Mutating a minibinder against the antitoxin HicB

The starting design was a 63-residue minibinder directed at the antitoxin HicB from Bifidobacterium.

Target sequence: MADESDRYVYRIHWSNDDDGFVATVAELPGLRFIARSSVDALSGLRVLAAERVAAMRSKGQDVPEPFEDRHYSGHIMVRVPPEVHRRLTIEAAEQGVSLNRLVQSRLS

Starting binder: SPEDLEMIRFFKENFGALEELLDTPEGRAALAKLGIEPDGSPTPKAFQENLPKLEALAEELKA

Structure prediction before any mutation:
């Protein structure tokens, strides 16, 4: 019974607005469980995630692959506003590096 | 906490029925009146305040 949701990315944080701990899961955006303790928030969210995955399967929907299992080539493509493209191009020239190298250095 | 465990049990036992309601605007509106948002569980306070209605709804959906 190893379910994909067992290996999803879970996060827990305190929320003043909800007066409780909020658990979230990256692979199922929008899904939340709120509890008085962090342990219970996680436990509740794991139940919801498993049930959501089961429901997705019953509807013939694709179940998200855990982020840890995916392939990452390191190649990404982004579209930026023309003024951002210009600024980064000038800055790269001023620093004597390629645009790609400048962008890589700015991504922490 | 006992309140947290009660809420976890409620969703574990009733999620399938609740999921059907979340698939429609009418169902989402009905659940919102009871403190259940489309994005998951209610707050613990809202759950406790609406528990009798939530249990009645769950029983009706299982029929």
């Amino acid at each position: 019974m190893a379910d994909e949701s067992d290996r999803y990315v879970y996060r827990i944080h305190w929320s003043n607005d909800d007066d409780g701990f909020v658990a979230t899961v990256a692979e199922l955006p929008g899904l939340r469980f709120i509890a008085r303790s962090s342990v219970d928030a996680l436990s509740g969210l794991r139940v919801l995630a498993a049930e959501r995955v089961a429901a997705m399967r019953s509807k013939g929907q694709d179940v998200p692959e855990p982020f840890e299992d995916r392939h990452y080539s390191g190649h990404i493509m982004v579209r930026v506003p023309p003024e951002v493209h210009r600024r980064l191009t000038i800055e790269a020239a001023e620093q004597g590096v390629s645009l790609n190298r400048l962008v890589q250095s700015r991504l922490s | 906490s006992p309140e947290d465990l009660e809420m976890i049990r409620f969703f574990k036992e009733n999620f399938g029925a609740l999921e059907e309601l979340l698939d429609t605007p009418e169902g989402r509106a009905a659940l919102a009146k009871l403190g259940i948002e489309p994005d998951g569980s209610p707050t613990p306070k809202a759950f406790q305040e609406n528990l009798p209605k939530l249990e009645a709804l769950a029983e009706e959906l299982k029929a």

Every structure and outcome here reflects a computer model's view of the interface, and none was measured in a laboratory.

The binder's first helix lay against a helix and a strand of the target. At one end, binder Ser1 and Asp4 sat by target Asp40. Further along, binder Met7, Ile8, Phe11, Lys12 and Phe15 covered a largely nonpolar patch that included target Phe33, Val47 and Leu48. At the far end, binder Glu19 rested on target Ala55, and both it and binder Asp23 formed salt bridges with target Lys59. From the binder's third helix, Pro44 reached target Ile34. Each mutation below was made in the binder, on the best design so far.

1. Asp4Glu lengthened an acidic side chain in the first helix. Asp4 had rested against target Ala35 and Asp40, despite sharing the latter's charge, and hydrogen-bonded to the backbone of target Arg36. Think of this mutation as a large predicted downgrade to binding. The complex could no longer be modelled reliably. The extra carbon may have pushed the carboxylate out of position for its hydrogen bond.

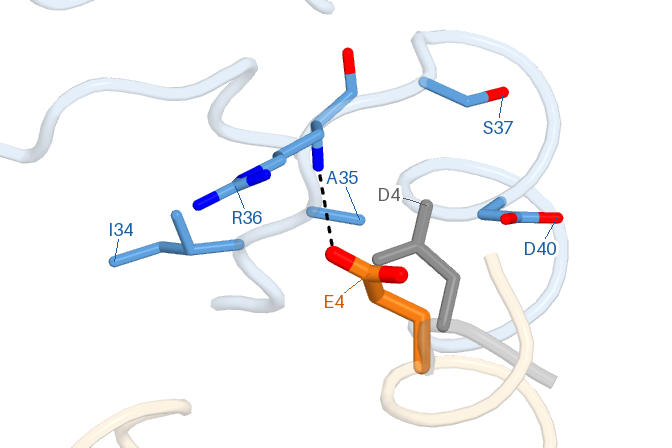
Asp4Glu near target Ala35, Arg36 and Asp40, with the old side chain gray, the new one orange and target residues blue. Only one of the repeated predictions is pictured each time, with dashes for its possible hydrogen bonds; only those that persist from model to model count as bonds in the text.

2. Asp39Lys reversed a charge in a binder loop, where Asp39 had only grazed target Gly30 and Leu31. In terms of predicted binding, this was a long step backward from the best design so far. No dependable placement on the target emerged. Such light contacts explained little, but the aspartate may have shaped the loop or complemented nearby target Arg32.

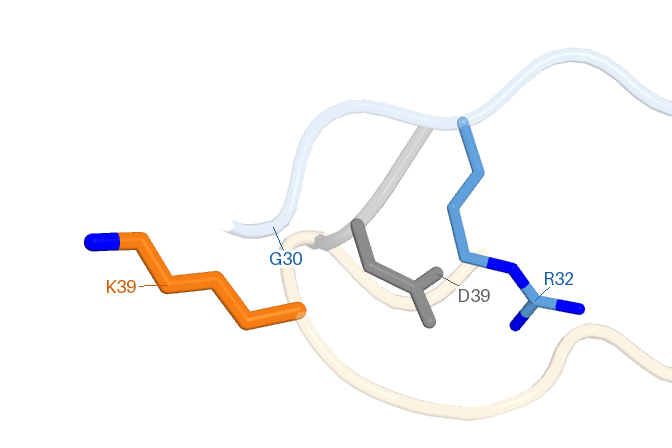
Asp39Lys with target Gly30 and Arg32.

3. Pro44Val replaced the third-helix proline that had leaned on target Ile34. In this binder, the mutation sharply reduced predicted binding, and the arrangement of the two chains became uncertain. Valine is also nonpolar, so the loss probably concerned shape: proline restrains the backbone and suits the start of a helix.

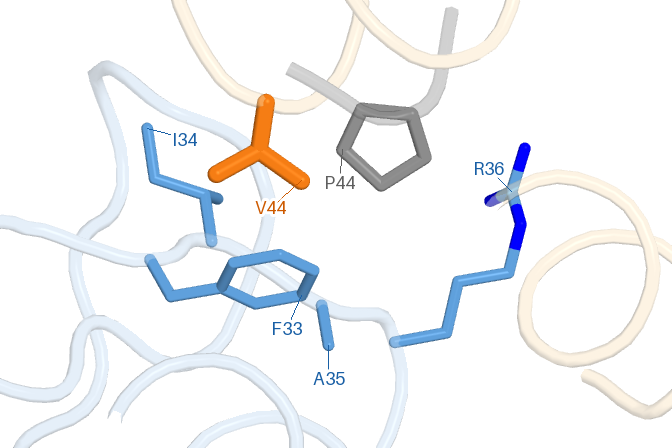
Pro44Val beside target Phe33, Ile34, Ala35 and Arg36.

4. Ser41Asp added a negative charge to the loop, where the serine had brushed target Arg32 and Leu48. Applied to the best design so far, it strongly disfavored binding in the model, which found no convincing way to seat the binder. A neighboring arginine might seem to invite an acid, but a carboxylate is costly to shield from water and may not have fitted against the target's strand.

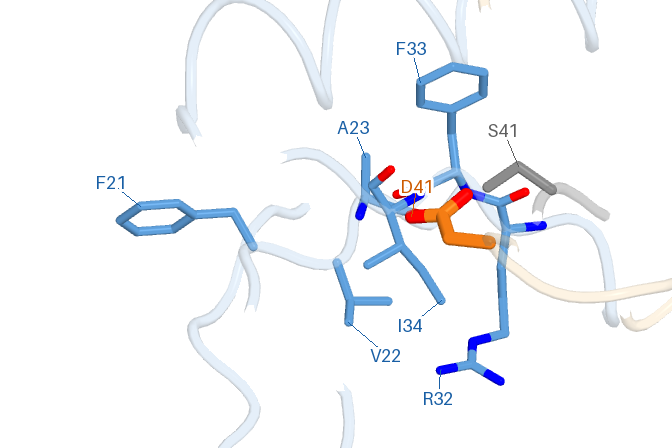
Ser41Asp with target Arg32, Phe33 and Ile34.

5. Ile8Trp enlarged a first-helix residue that had nestled among target Phe33, Asp40, Ser43 and Gly44. The result was likely a far poorer binder than the best design so far, with no trustworthy model of the complex. Lacking a side chain, target Gly44 lets a partner come close, and the space there probably matched isoleucine too closely to admit an indole ring.

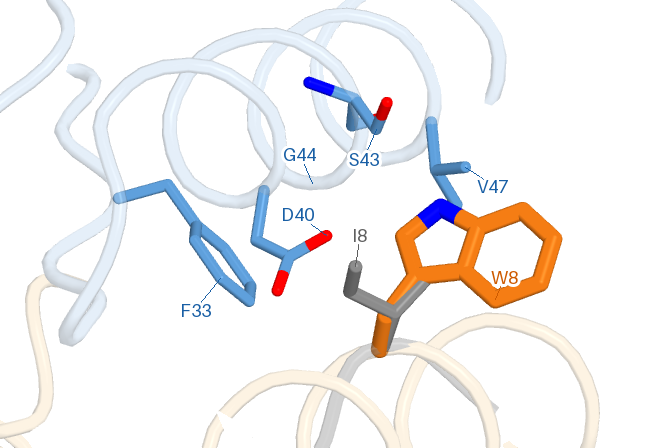
Ile8Trp among target Phe33, Asp40, Ser43, Gly44 and Val47.

6. Glu37Arg reversed the charge of a loop residue that had made no lasting contact with the target. This was predicted to make a better binder. Arg37 formed a salt bridge with target Asp18, although it also came near the positive charge of target Arg32. Elsewhere, binder Glu3 paired with target Arg36, while binder Glu19 left target Ala55 and binder Asp23 lost its bridge to target Lys59. The new charge pairs plausibly outweighed those costs, and this became the best design so far.

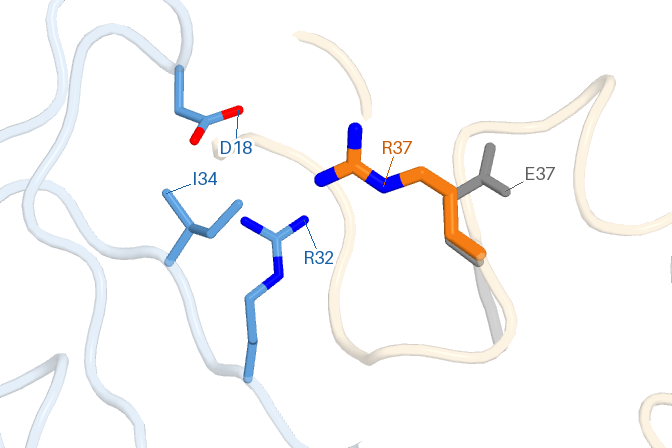
Glu37Arg with target Asp18, Arg32 and Ile34.

7. Gln48Met made a third-helix residue less polar; the glutamine had no regular partner on the target. Think of it as a roughly neutral mutation for predicted binding. Methionine found no partner either. Binder Met7, Phe11 and Ser41 gained contacts with target Ala35, Phe33 and Arg32, respectively. Meanwhile, Ser41 lost its contact with target Phe33 and its hydrogen bond to the backbone of target Ile34, and binder Thr43 left target Asp18. These shifts apparently balanced out, and Gln48 stayed.

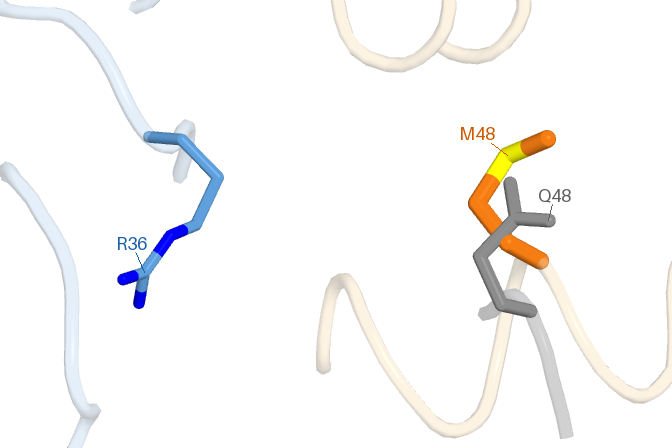
Gln48Met with target Arg36.

8. Glu3Lys reversed the first-helix charge that had paired with target Arg36. For predicted binding, it was a step backward from the best design so far. Lys3 made no persistent contact. The surrounding contacts shifted just as they had with the neutral Gln48Met, which pointed to the broken salt bridge as the likely cause.

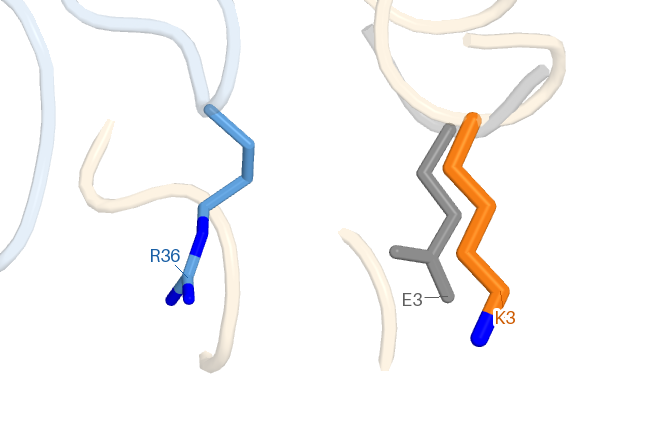
Glu3Lys with target Arg36.

9. Gln48Trp put a large aromatic ring in place of the glutamine that had stayed clear of the target. This mutation reduced predicted binding. Trp48 did not engage the target. Binder Glu19 and Asp23 recovered their original contacts, and binder Asp39 gained a backbone hydrogen bond with target Arg52. However, binder Phe15 lost touch with Arg52, and binder Ser41 with target Phe33 and Ile34. Since methionine had been tolerated, the ring's bulk may have disturbed the interface indirectly.

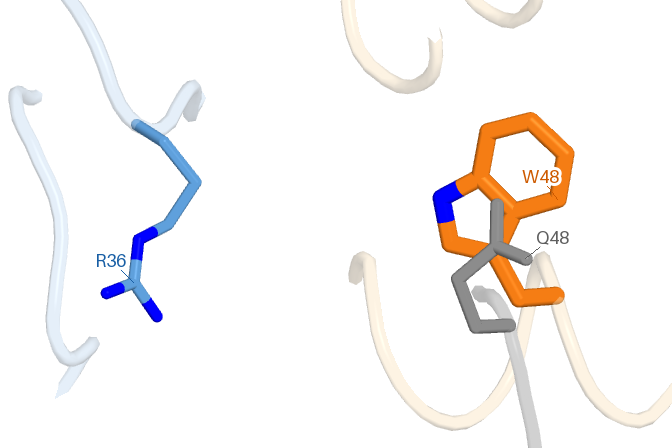
Gln48Trp with target Arg36.

10. Asp23Ala removed a charge from the first helix, where Asp23 no longer had a steady target partner. Applied to the best design so far, it favored binding in the model. Ala23 also stood apart from the target, so contacts did not explain the gain. Alanine suits a helix better than aspartate and may have steadied the fold. Ala23 was carried forward alongside Arg37.

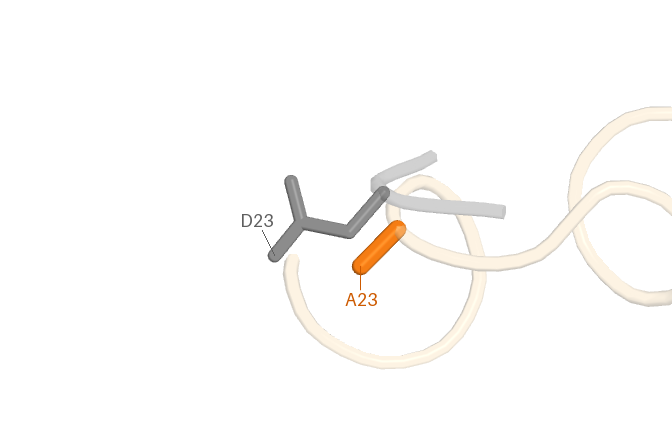
Asp23Ala, with no target residue near enough to be drawn.

11. Glu19Asp shortened a first-helix residue that by now formed a salt bridge with target Arg52. This was likely a poorer binder than the best design so far. Asp19 paired with target Lys59 instead. Keeping the charge was not enough, perhaps because Arg52 was the more useful partner and required glutamate's reach.

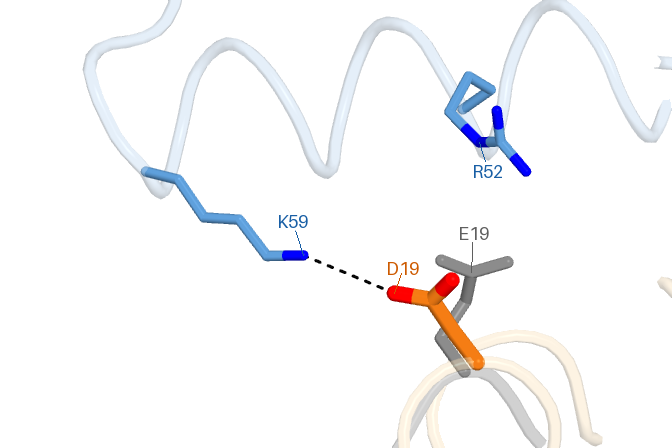
Glu19Asp with target Arg52 and Lys59.

12. Asp39Glu lengthened the loop aspartate, which now held target Arg32 through both a salt bridge and a hydrogen bond between their backbones. Against the best design so far, this was predicted to leave a much poorer binder. The binder shifted on the target, Glu39 made no stable contact, and binder Arg37 was no longer close to target Arg32. Even relief of that repulsion did not compensate, suggesting that the loop needed aspartate's particular geometry.

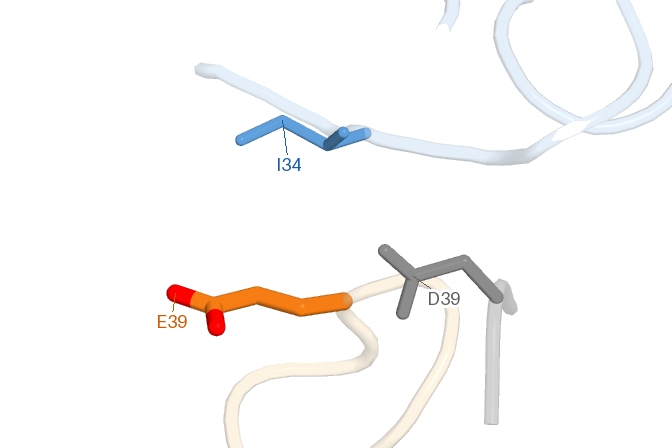
Asp39Glu with target Ile34.

13. Glu19Arg placed a positive charge where the glutamate had paired with target Arg52. Think of it as a major downgrade to predicted binding. Arg19 lay against target Ala55 with no salt bridge. Binder Phe11 and Pro42 picked up target Phe33, but binder Ile8 lost target Val47, binder Phe15 lost target Arg52, and binder Asp39 lost its backbone bond to target Arg32. With Glu19Asp, this suggested that both charge and length mattered here.

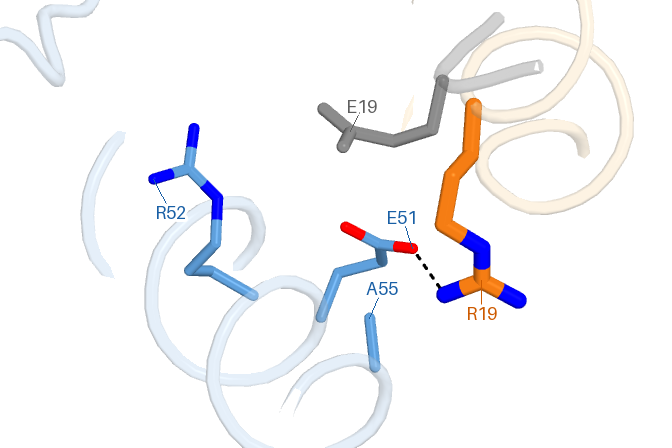
Glu19Arg near target Glu51, Arg52 and Ala55.

14. Asp39Ala removed the carboxylate that had bridged to target Arg32. In predicted binding, it fell far behind the best design so far, and the model could not settle on a bound arrangement. Lysine, glutamate and alanine had now all fared badly here, implying a need for a short acid, perhaps to brace the loop as well as to meet the arginine.

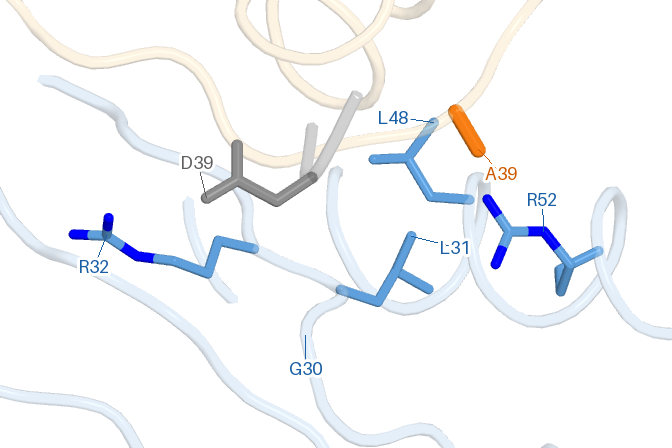
Asp39Ala with target Gly30, Leu31, Arg32, Leu48 and Arg52.

15. Ile8Thr put a smaller, polar residue where isoleucine had touched target Phe33, Asp40, Ser43, Gly44 and Val47. In this binder, it greatly reduced predicted binding and left the binder's position in doubt. Threonine kept the branched shape but offered less nonpolar surface. Taken with Ile8Trp, the result suggested a site selective for a medium-sized hydrophobic side chain.

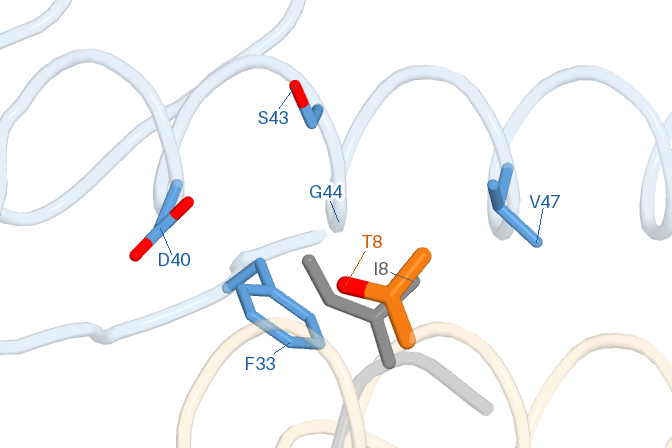
Ile8Thr among target Phe33, Asp40, Ser43, Gly44 and Val47.

16. Pro42Ile exchanged a loop proline that had only skimmed target Ile34. Applied to the best design so far, the mutation favored predicted binding. Ile42 touched Ile34 just as lightly, while binder Asp39 and Ser41 lost their backbone hydrogen bonds with target Arg32, and Ser41 came off target Phe33. The contacts thus offered no explanation, though removing the proline may have eased the loop's conformation. Ile42 was kept.

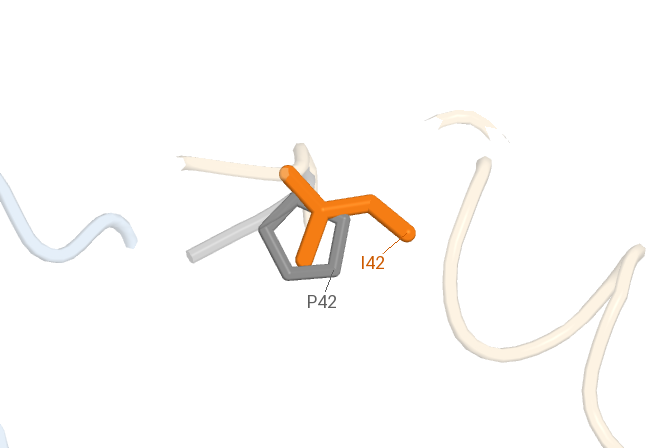
Pro42Ile, with no target residue close enough to appear.

17. Leu61Gln made a residue near the end of the third helix polar; the leucine had made no sustained target contact. The result was likely on par with the best design so far in binding. Gln61 also stayed off the target, which probably explained the tolerance. Binder Phe11 gained contacts with target Phe33 and Leu48 without clear benefit, and Leu61 remained.

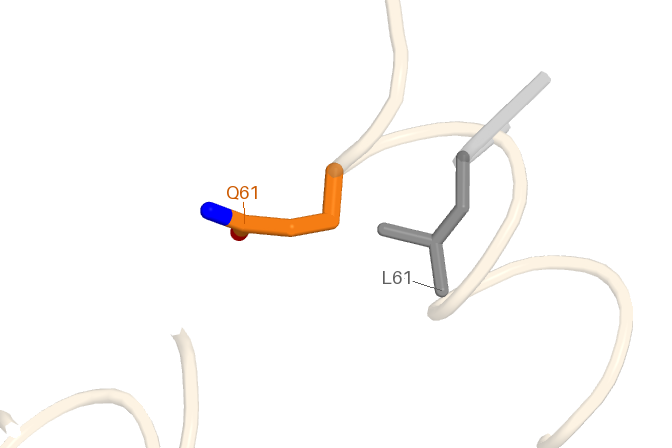
Leu61Gln, with no target residue within drawing distance.

18. Leu5Met swapped one nonpolar side chain for another in the first helix, where leucine had just reached target Asp40. Against the best design so far, this was predicted to leave binding about the same. Methionine made a similarly faint contact, probably too peripheral to matter, and was not adopted.

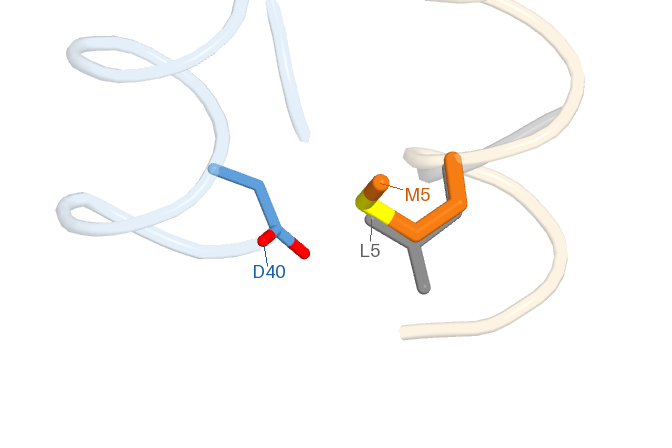
Leu5Met with target Asp40.

The best design overall carried Asp23Ala, Glu37Arg and Pro42Ile. Its interface was modelled with confidence, and it was predicted to bind far better than the starting design.

Final binder: SPEDLEMIRFFKENFGALEELLATPEGRAALAKLGIRPDGSITPKAFQENLPKLEALAEELKA

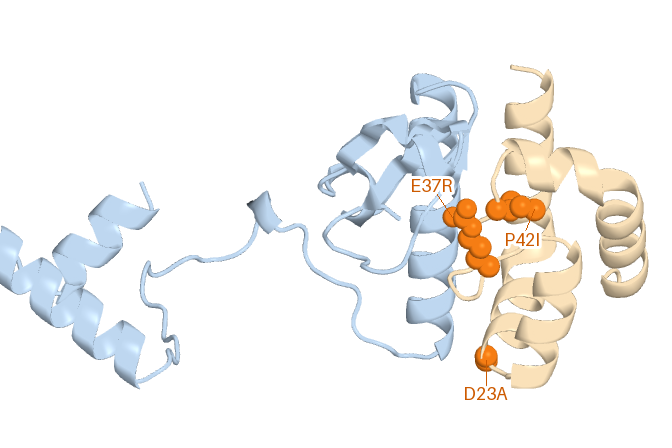
The whole final complex, with the target pale blue, the binder pale orange and the side chains that differ from the start as orange spheres.

For this target, the predictions favored a nonpolar helix face surrounded by precisely placed charges. At its center, binder Ile8 fitted against target Phe33, Ser43, Gly44 and Val47, and neither a bulky ring nor a small polar residue could replace it. Binder Met7, Lys12 and Phe15 extended that face, though they were never varied. Binder Pro44 covered target Ile34, Ala35 and Arg36 and was preferred to valine.

Around this core, the models favored acids facing the target's arginines: binder Glu3 for Arg36, the long Glu19 for Arg52 and the short Asp39 for Arg32. They also favored the short Asp4 for hydrogen bonding to the backbone of target Arg36 and Ser37, Arg37 opposite target Asp18, and the small, uncharged Ser41 beside target Arg32. Outside the main contacts, alanine at binder position 23 and isoleucine at 42 helped for less certain reasons, while positions 5 and 61 each tolerated a substitution. The changes to avoid were positive charges at binder positions 3, 19 and 39, aspartate at 41, tryptophan at 8 or 48, and seemingly mild swaps between aspartate and glutamate at 4, 19 and 39.